Substitutions in a minibinder against a putative Se/S carrier protein-like domain

The target is the putative Se/S carrier protein-like domain-containing protein.

Target sequence: MKILDRIKQRFGPRKKEALEKGKGLIILNEVSEAMQAEKILKRFGYGVRGVAPPPEIRKGCDLAVEFNLVDQLGVERLLKKSGLNPLDIVALDNLSQKPLDITKEKDFGRYLMVTAANMKITVDKEKGTIVNISGGGCPDVPYLTVSLVGNNITEVENPGENGYSLCAYMLEKAYQKALSMVKSEQTRECT

Starting minibinder sequence: MTEKEKEAVRELKRAIFDTKDENKDKAKKVEITLGYNGRSYGFTTALSGSPQETFDILKDDYVELLQQ

Structure prediction before any mutation:
Amino acid sequence: MKILDRIKQRFGPRKKEALEKGKGLIILNEVSEAMQAEKILKRFGYGVRGVAPPPEIRKGCDLAVEFNLVDQLGVERLLKKSGLNPLDIVALDNLSQKPLDITKEKDFGRYLMVTAANMKITVDKEKGTIVNISGGGCPDVPYLTVSLVGNNITEVENPGENGYSLCAYMLEKAYQKALSMVKSEQTRECT
Amino acid sequence: MTEKEKEAVRELKRAIFDTKDENKDKAKKVEITLGYNGRSYGFTTALSGSPQETFDILKDDYVELLQQ
């Protein structure tokens, strides 16, 4: 019993750390900086995504940028050149909790709802139609929602191309997740 | 649900049914703005079905939002 407990203690924590190998988080002071960092890094070909940082490294900002550690030198140079100065850059291996995805999905059978922060998009999976967008008010969102609702999710413009408010950012994340899930369902039915 | 949440859901239903009655032959989309706990929440919804079907879709969205 006691010998087995020592063995369990030695192996347990290493599983969690191994899942996060090779990734780091860029911590910025404001959400707008994190959004800009992600946009700039993606434009220059870096594999990055916005994530919710774990509580242990949160410094009043609910958005961080996950990136590949092998790219760290180039990422730091590009951010500095762009006027963005991270508060910290940490390896995920050094964290006890991993970052969370910023989207949550609910499948109601015919309808799929995807949430990012306070922005929600609902899609009719059978028709591919965007049936509802809901959320808090940002000035650019009404224009974006009018052009999306009622149309097929595979045929509309990416909402991220027409705005960069926090609401528009979150709407784009929800839209992209919903689009990928609808396409996955359509491929499965054709097979 | 609390009584305040139930009242908010009734307000959503009223907004949907009043909108459909006023625009039943011409409405393609509706914008609904509701207030709860000092915040306003907006919906932009396609009206492709009956008012009851529209409410059933939006109710789950709104209840989840009210309880955050």

Nothing here rests on measurement, as all structures and effects on binding are predicted.

The first variant carries E64S, in the binder's second helix, where the glutamate only grazes target K120. With this substitution, binding would probably be compromised relative to the parent, meaning the best design so far. The complex cannot be modelled reliably, though the acid may offer a useful long-range attraction to the lysine.

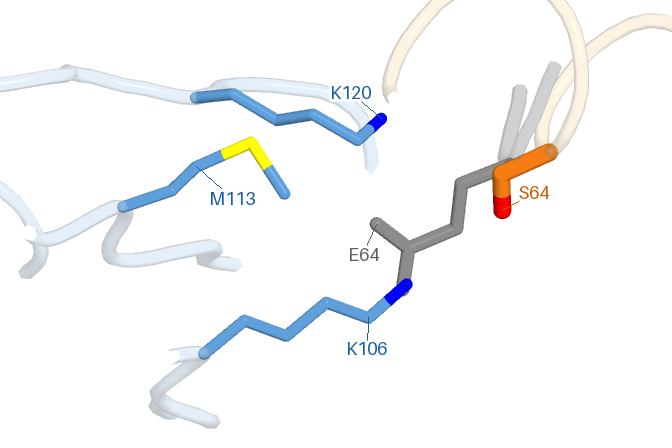
E64S beside target K106, M113 and K120, with the old side chain gray, the new one orange and target residues blue. Here and below, any dashes link polar atoms that lie close in one sampled model; the text follows the consensus of the predictions, so the two can differ.

Next come E31K, T44S and E64A together. Binder E31 has no stable partner and E64 brushes target K120, while T44, in the second strand, pairs its backbone with target I133, hydrogen-bonds to T145 and rests against T145 and V149. The combination is predicted to be very unfavorable for binding. No dependable structure emerges, and the loss of the threonine methyl cannot be separated from the charge changes.

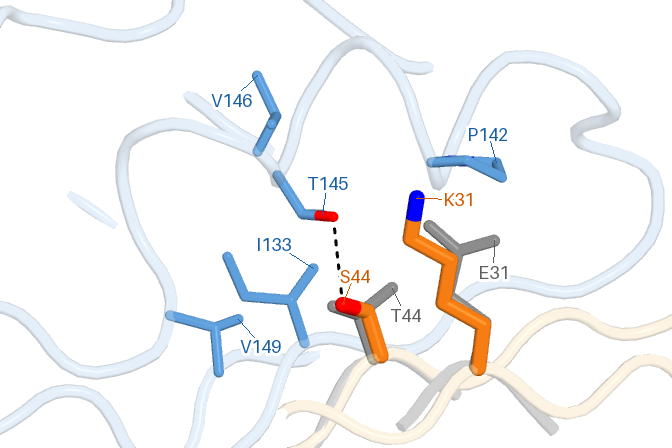
T44S and E31K with target I133, P142, T145, V146 and V149.

Another variant combines T45S, D61S and E64V. Binder D61 forms a salt bridge with target K120 and a hydrogen bond with S134, whereas T45 and E64 make only glancing contact. Relative to the parent, these substitutions greatly weaken the predicted association. The binder's placement is uncertain, and the missing D61 charge is a plausible but untested cause.

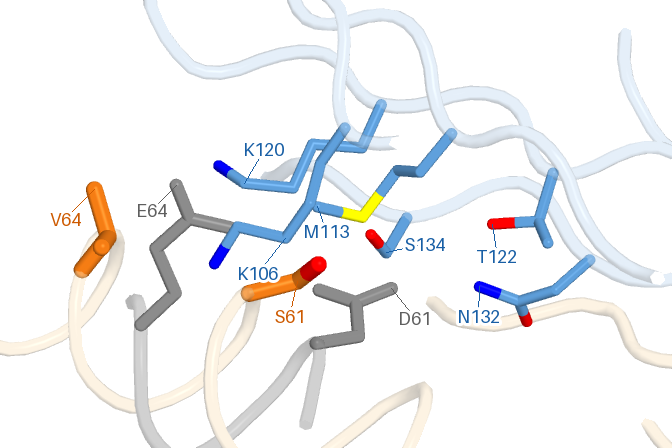
D61S and E64V near target K106, K120 and S134.

T45V alone alters a second-strand threonine that skims target V131, N132 and V149. This variant's predicted binding underperforms the parent's, with no trustworthy model of the complex. Valine has nearly the shape of threonine, so the hydroxyl is probably what matters.

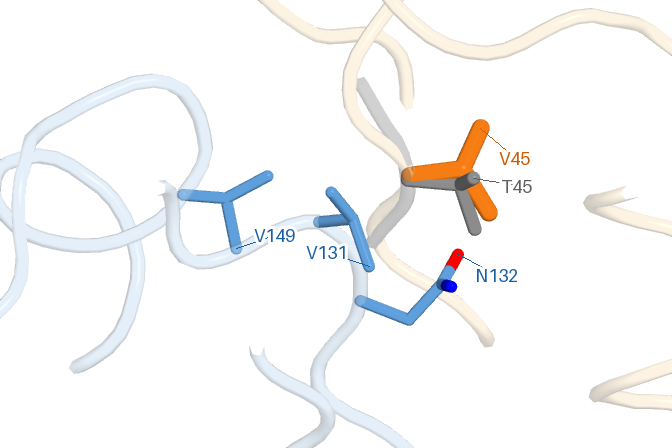
T45V alongside target V131, N132 and V149.

G49V changes a binder loop glycine that has no lasting contact with the target. Once it is introduced, the design is expected to bind much more tightly. The valine settles against target V131, and I read the gain as burial of hydrophobic surface, which apparently outweighs the loss of binder D61's hydrogen bond to target S134. This variant becomes the parent.

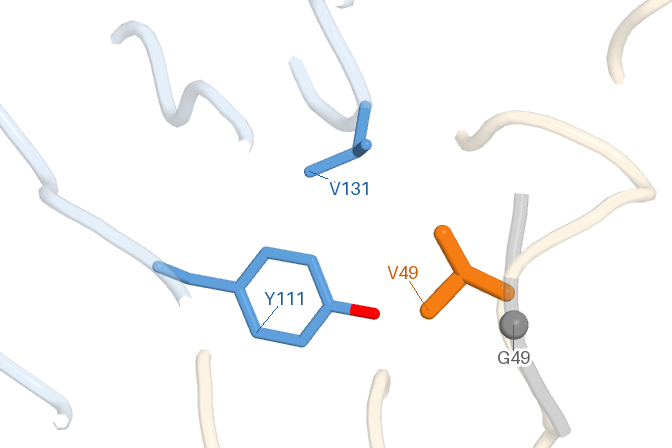
G49V with target Y111 and V131, the old binder superimposed on the new pose.

On that background, T44I replaces the threonine that pairs with target I133, hydrogen-bonds to T145 and leans on V149. In the prediction, it seems strongly unfavorable to binding, and no clear docking is found. Isoleucine keeps the branching that suits a strand but is larger and has no hydroxyl, which suggests a snug site that needs a polar partner for target T145.

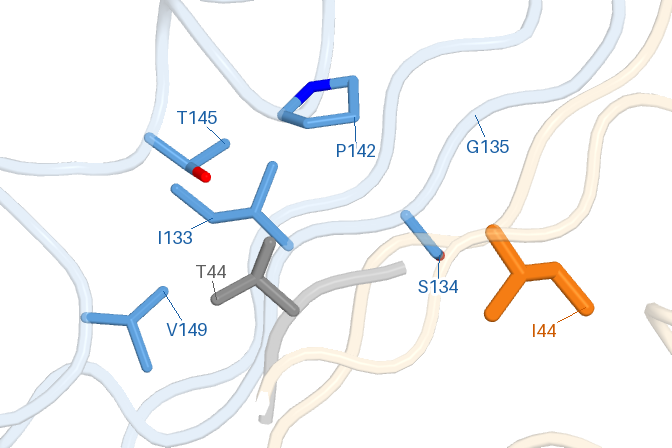
T44I overlaid on the parent's pose, near target I133, T145 and V149.

Y41R, F43N and D56S change two strand aromatics that lie against target S134 and a helix aspartate at the fringe of target F108. If they were made, binding would probably be severely compromised. The bound geometry is unresolved. Losing both rings could strip packing from the paired strand, but the individual effects are unknown.

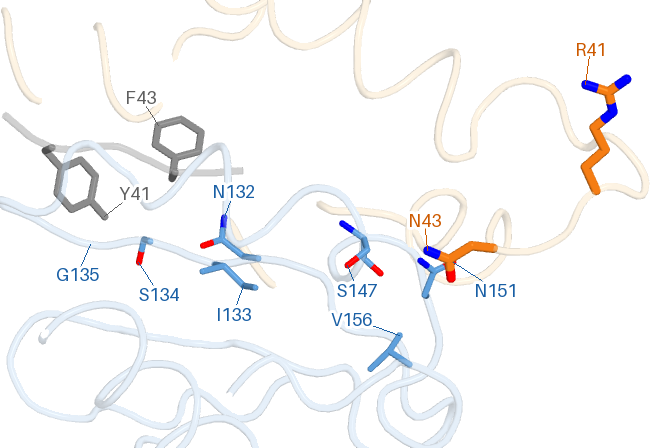
F43N and Y41R overlaid on the parent's pose, near target N132, I133, S134 and G135.

The next set is A27E, T45F and A46I. In the parent, loop residue A27 touches target V149, T45 hydrogen-bonds to target N132 and the V131 backbone, and A46 pairs with and rests on V131. The set is computed to be unfavorable for binding. Binder E27 finds no regular partner, F45 meets target N132 without hydrogen bonding, and binder E53 lets go of target Y111. Binder I46 keeps its pairing and reaches target V149, K29 gains a hydrogen bond to that valine's backbone, and D61 touches target M113, but these additions apparently fail to cover the losses.

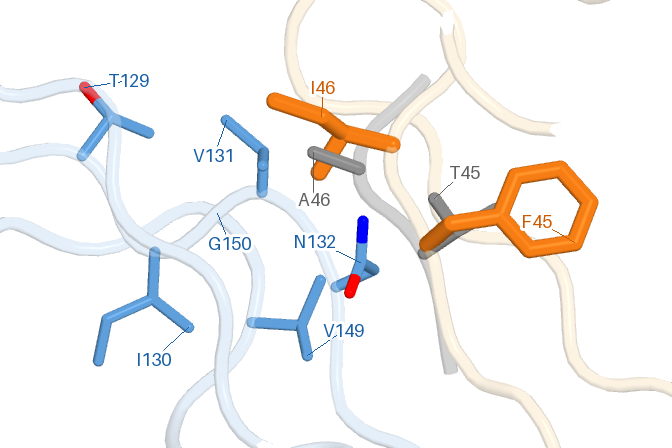
A46I and T45F among target V131, N132 and V149.

E53W, T54S and L58A all fall in the second helix. Binder E53 forms a salt bridge with target R110 and both hydrogen-bonds to and lies against Y111; T54 and L58 lightly brush target N132, with L58 also near M113 and S134. Relative to the parent, the trio sharply weakens the modelled association. No reliable complex is obtained, so tryptophan's bulk and poorer helix packing both remain possible explanations.

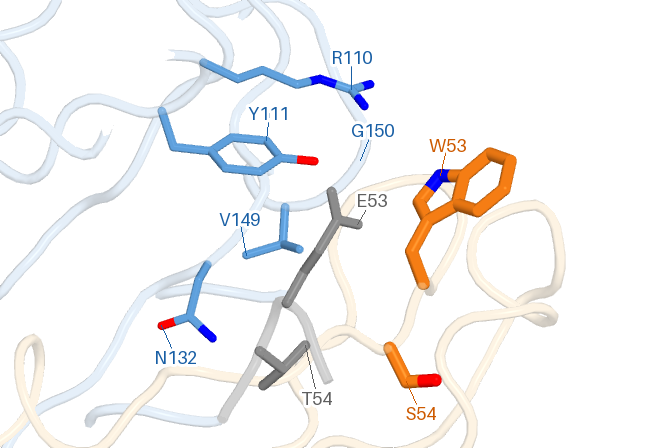
E53W and T54S overlaid on the parent's pose, near target R110, Y111 and N132.

D56I acts on the helix aspartate that only just reaches target F108. The variant's predicted binding falls far below the parent's, and its position on the target is poorly defined. So marginal a contact does not explain so large an effect.

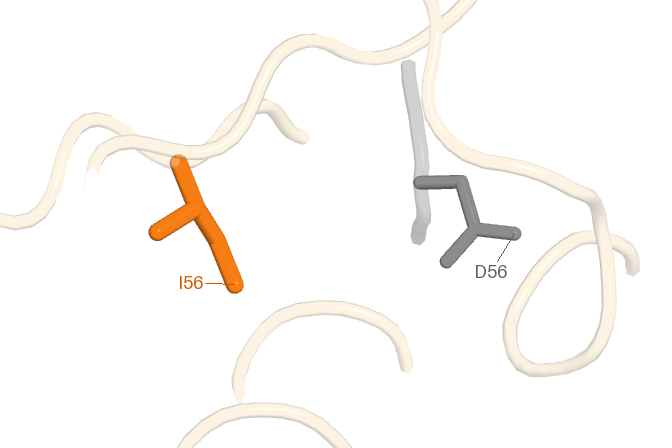
D56I overlaid on the parent's pose, with no target residue close enough to draw.

One helical turn along, D60N alters the aspartate that forms a salt bridge with target K106. Once it is introduced, the design becomes a weaker binder in the prediction. The asparagine retains only a faint contact with the lysine. Since size hardly changes, the charge is the likely contributor.

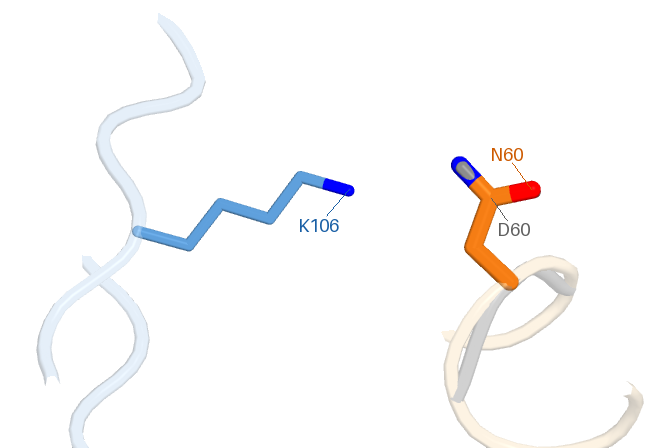
D60N and target K106.

Y41S replaces the strand tyrosine that sits against target S134. Placed in the parent, it seems highly unfavorable to predicted binding, and no convincing arrangement results. Together with the earlier variant containing Y41R, this suggests that the ring supplies packing that neither serine nor arginine reproduces.

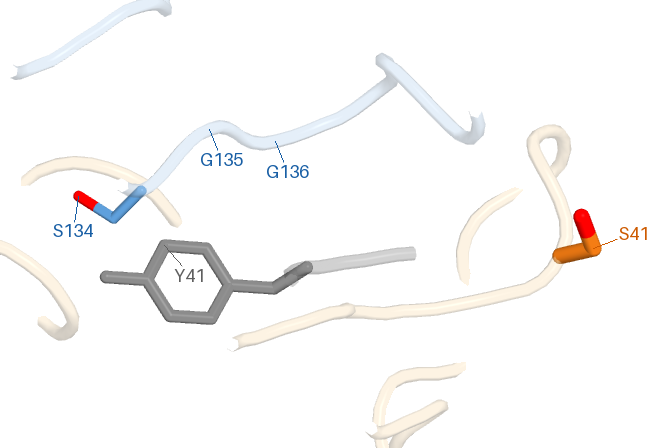
Y41S overlaid on the parent's pose, beside target S134, G135 and G136.

D61W exchanges the aspartate that lies along target K120 and pairs with its charge. If it were made, binding would probably be badly compromised. The tryptophan contacts target K120 and S134, and binder K29 gains a hydrogen bond to the target V149 backbone. However, the salt bridge goes, as do the hydrogen bonds from binder G42, T44 and T45 to target G135, T145 and N132, respectively. The large ring may be pushing the paired strands apart.

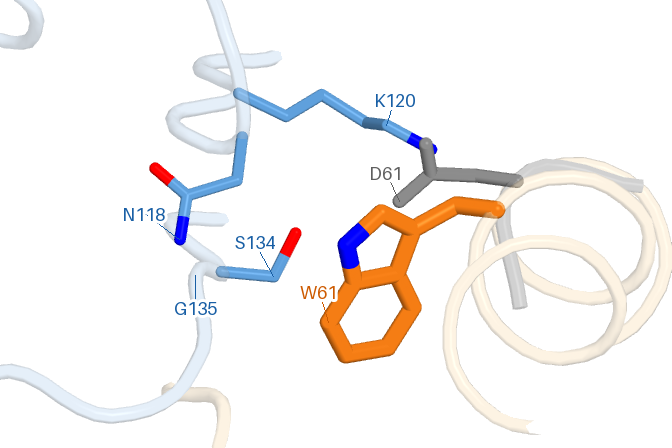
D61W with target N118, K120, S134 and G135.

D56W returns to the aspartate at the edge of target F108. It is predicted to be very unfavorable for binding, leaving no interpretable complex. Two quite different hydrophobic residues now fare poorly here, so the aspartate may serve the binder's own helix or its overall charge, though the contacts offer no answer.

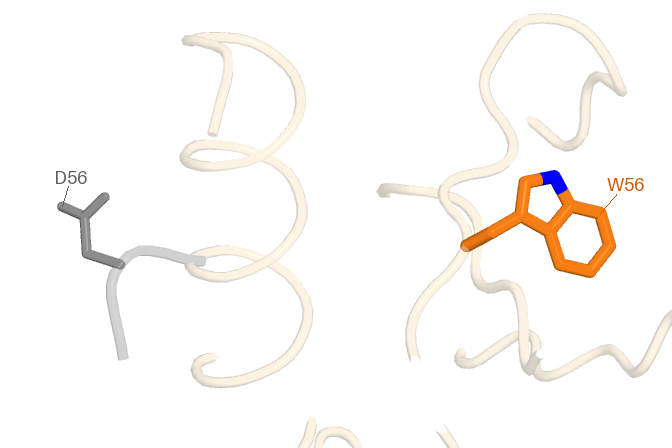
D56W overlaid on the parent's pose, with no target residue within drawing range.

E31T, E53L and L65F are tried together. Binder E31 and L65 have no persistent partners, while E53 engages target R110 and Y111. Relative to the parent, the substitutions strengthen the predicted association. Binder T31 now meets target P142, F65 covers target G136, and L53 stays against Y111 without the polar bonds. Binder K29 adds contact with target V146 and a hydrogen bond to the V149 backbone, and binder Y41 reaches G136, although I57 leaves Y111. Broader nonpolar packing probably repays the lost salt bridge, but no single substitution can take the credit. All three pass into the new parent.

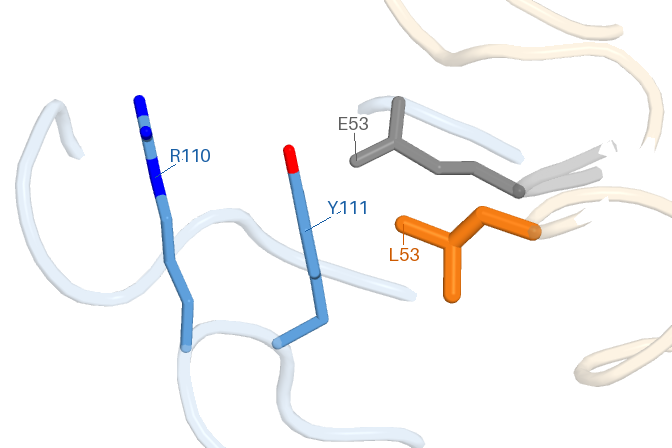
E53L beside target R110 and Y111.

K28N, T31S and T45V alter a loop lysine with no consistent contact, the threonine against target P142, and the threonine hydrogen-bonded to target N132. This variant's computed binding greatly underperforms the parent's, and the complex is ill defined. Removing the T45 hydroxyl was unfavorable earlier and probably contributes again, perhaps alongside reduced packing at position 31.

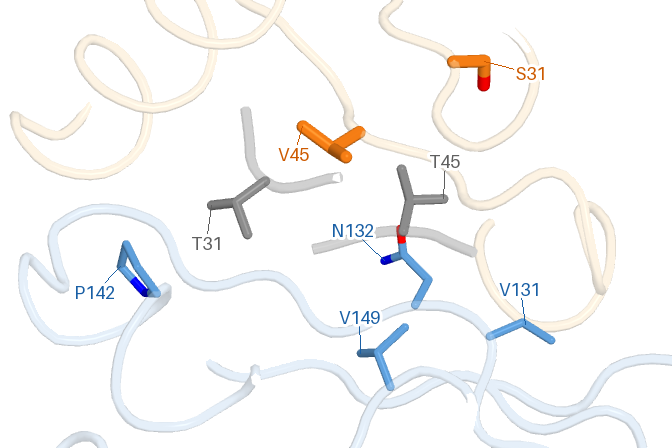
T45V and T31S overlaid on the parent's pose, near target V131, N132, P142 and V149.

V49F enlarges the loop valine nestled against target Y111 and V131. Once it is introduced, the design is expected to be a much weaker binder. There is no secure model to inspect, but with glycine and phenylalanine both ranking well below valine, the site appears to suit a hydrophobic group of modest size.

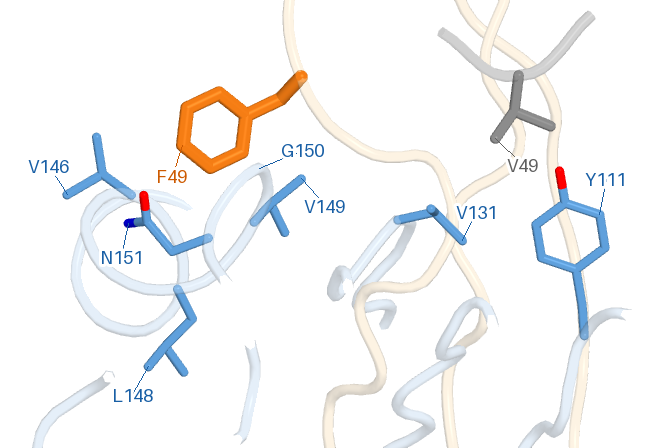
V49F overlaid on the parent's pose, near target Y111, V131 and V149.

The best design overall carries E31T, G49V, E53L and L65F. It is predicted to bind far better than the starting design, with a confidently modelled interface.

Final sequence: MTEKEKEAVRELKRAIFDTKDENKDKAKKVTITLGYNGRSYGFTTALSVSPQLTFDILKDDYVEFLQQ

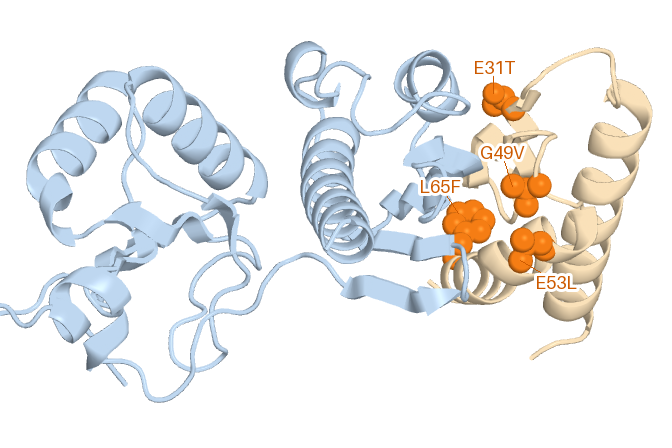
The final complex, with the target pale blue, the binder pale orange and side chains that differ from the start as orange spheres.

The predictions favor a binder that pairs a strand with the target, joining the backbones of binder S40, G42, T44 and A46 to target G137, G135, I133 and V131. That strand does best with tyrosine at 41 and threonines at 44 and 45, whose hydroxyls can reach target T145 and N132. Binder F43 rests on target S134 and K29 holds target V146 and V149, although neither is tested alone. On the helix, the models prefer aspartates at 60 and 61, facing target K106 and K120, and also at 56, for less obvious reasons.

Around this polar center, they favor well-fitted nonpolar contact: above all valine at 49 against target Y111 and V131, and, as a group, binder T31, L53 and F65 against target P142, Y111 and G136. They argue against removing the strand's hydroxyls or its tyrosine ring, neutralizing the aspartates that face the target's lysines, and placing bulky aromatics at binder positions 49, 56 or 61.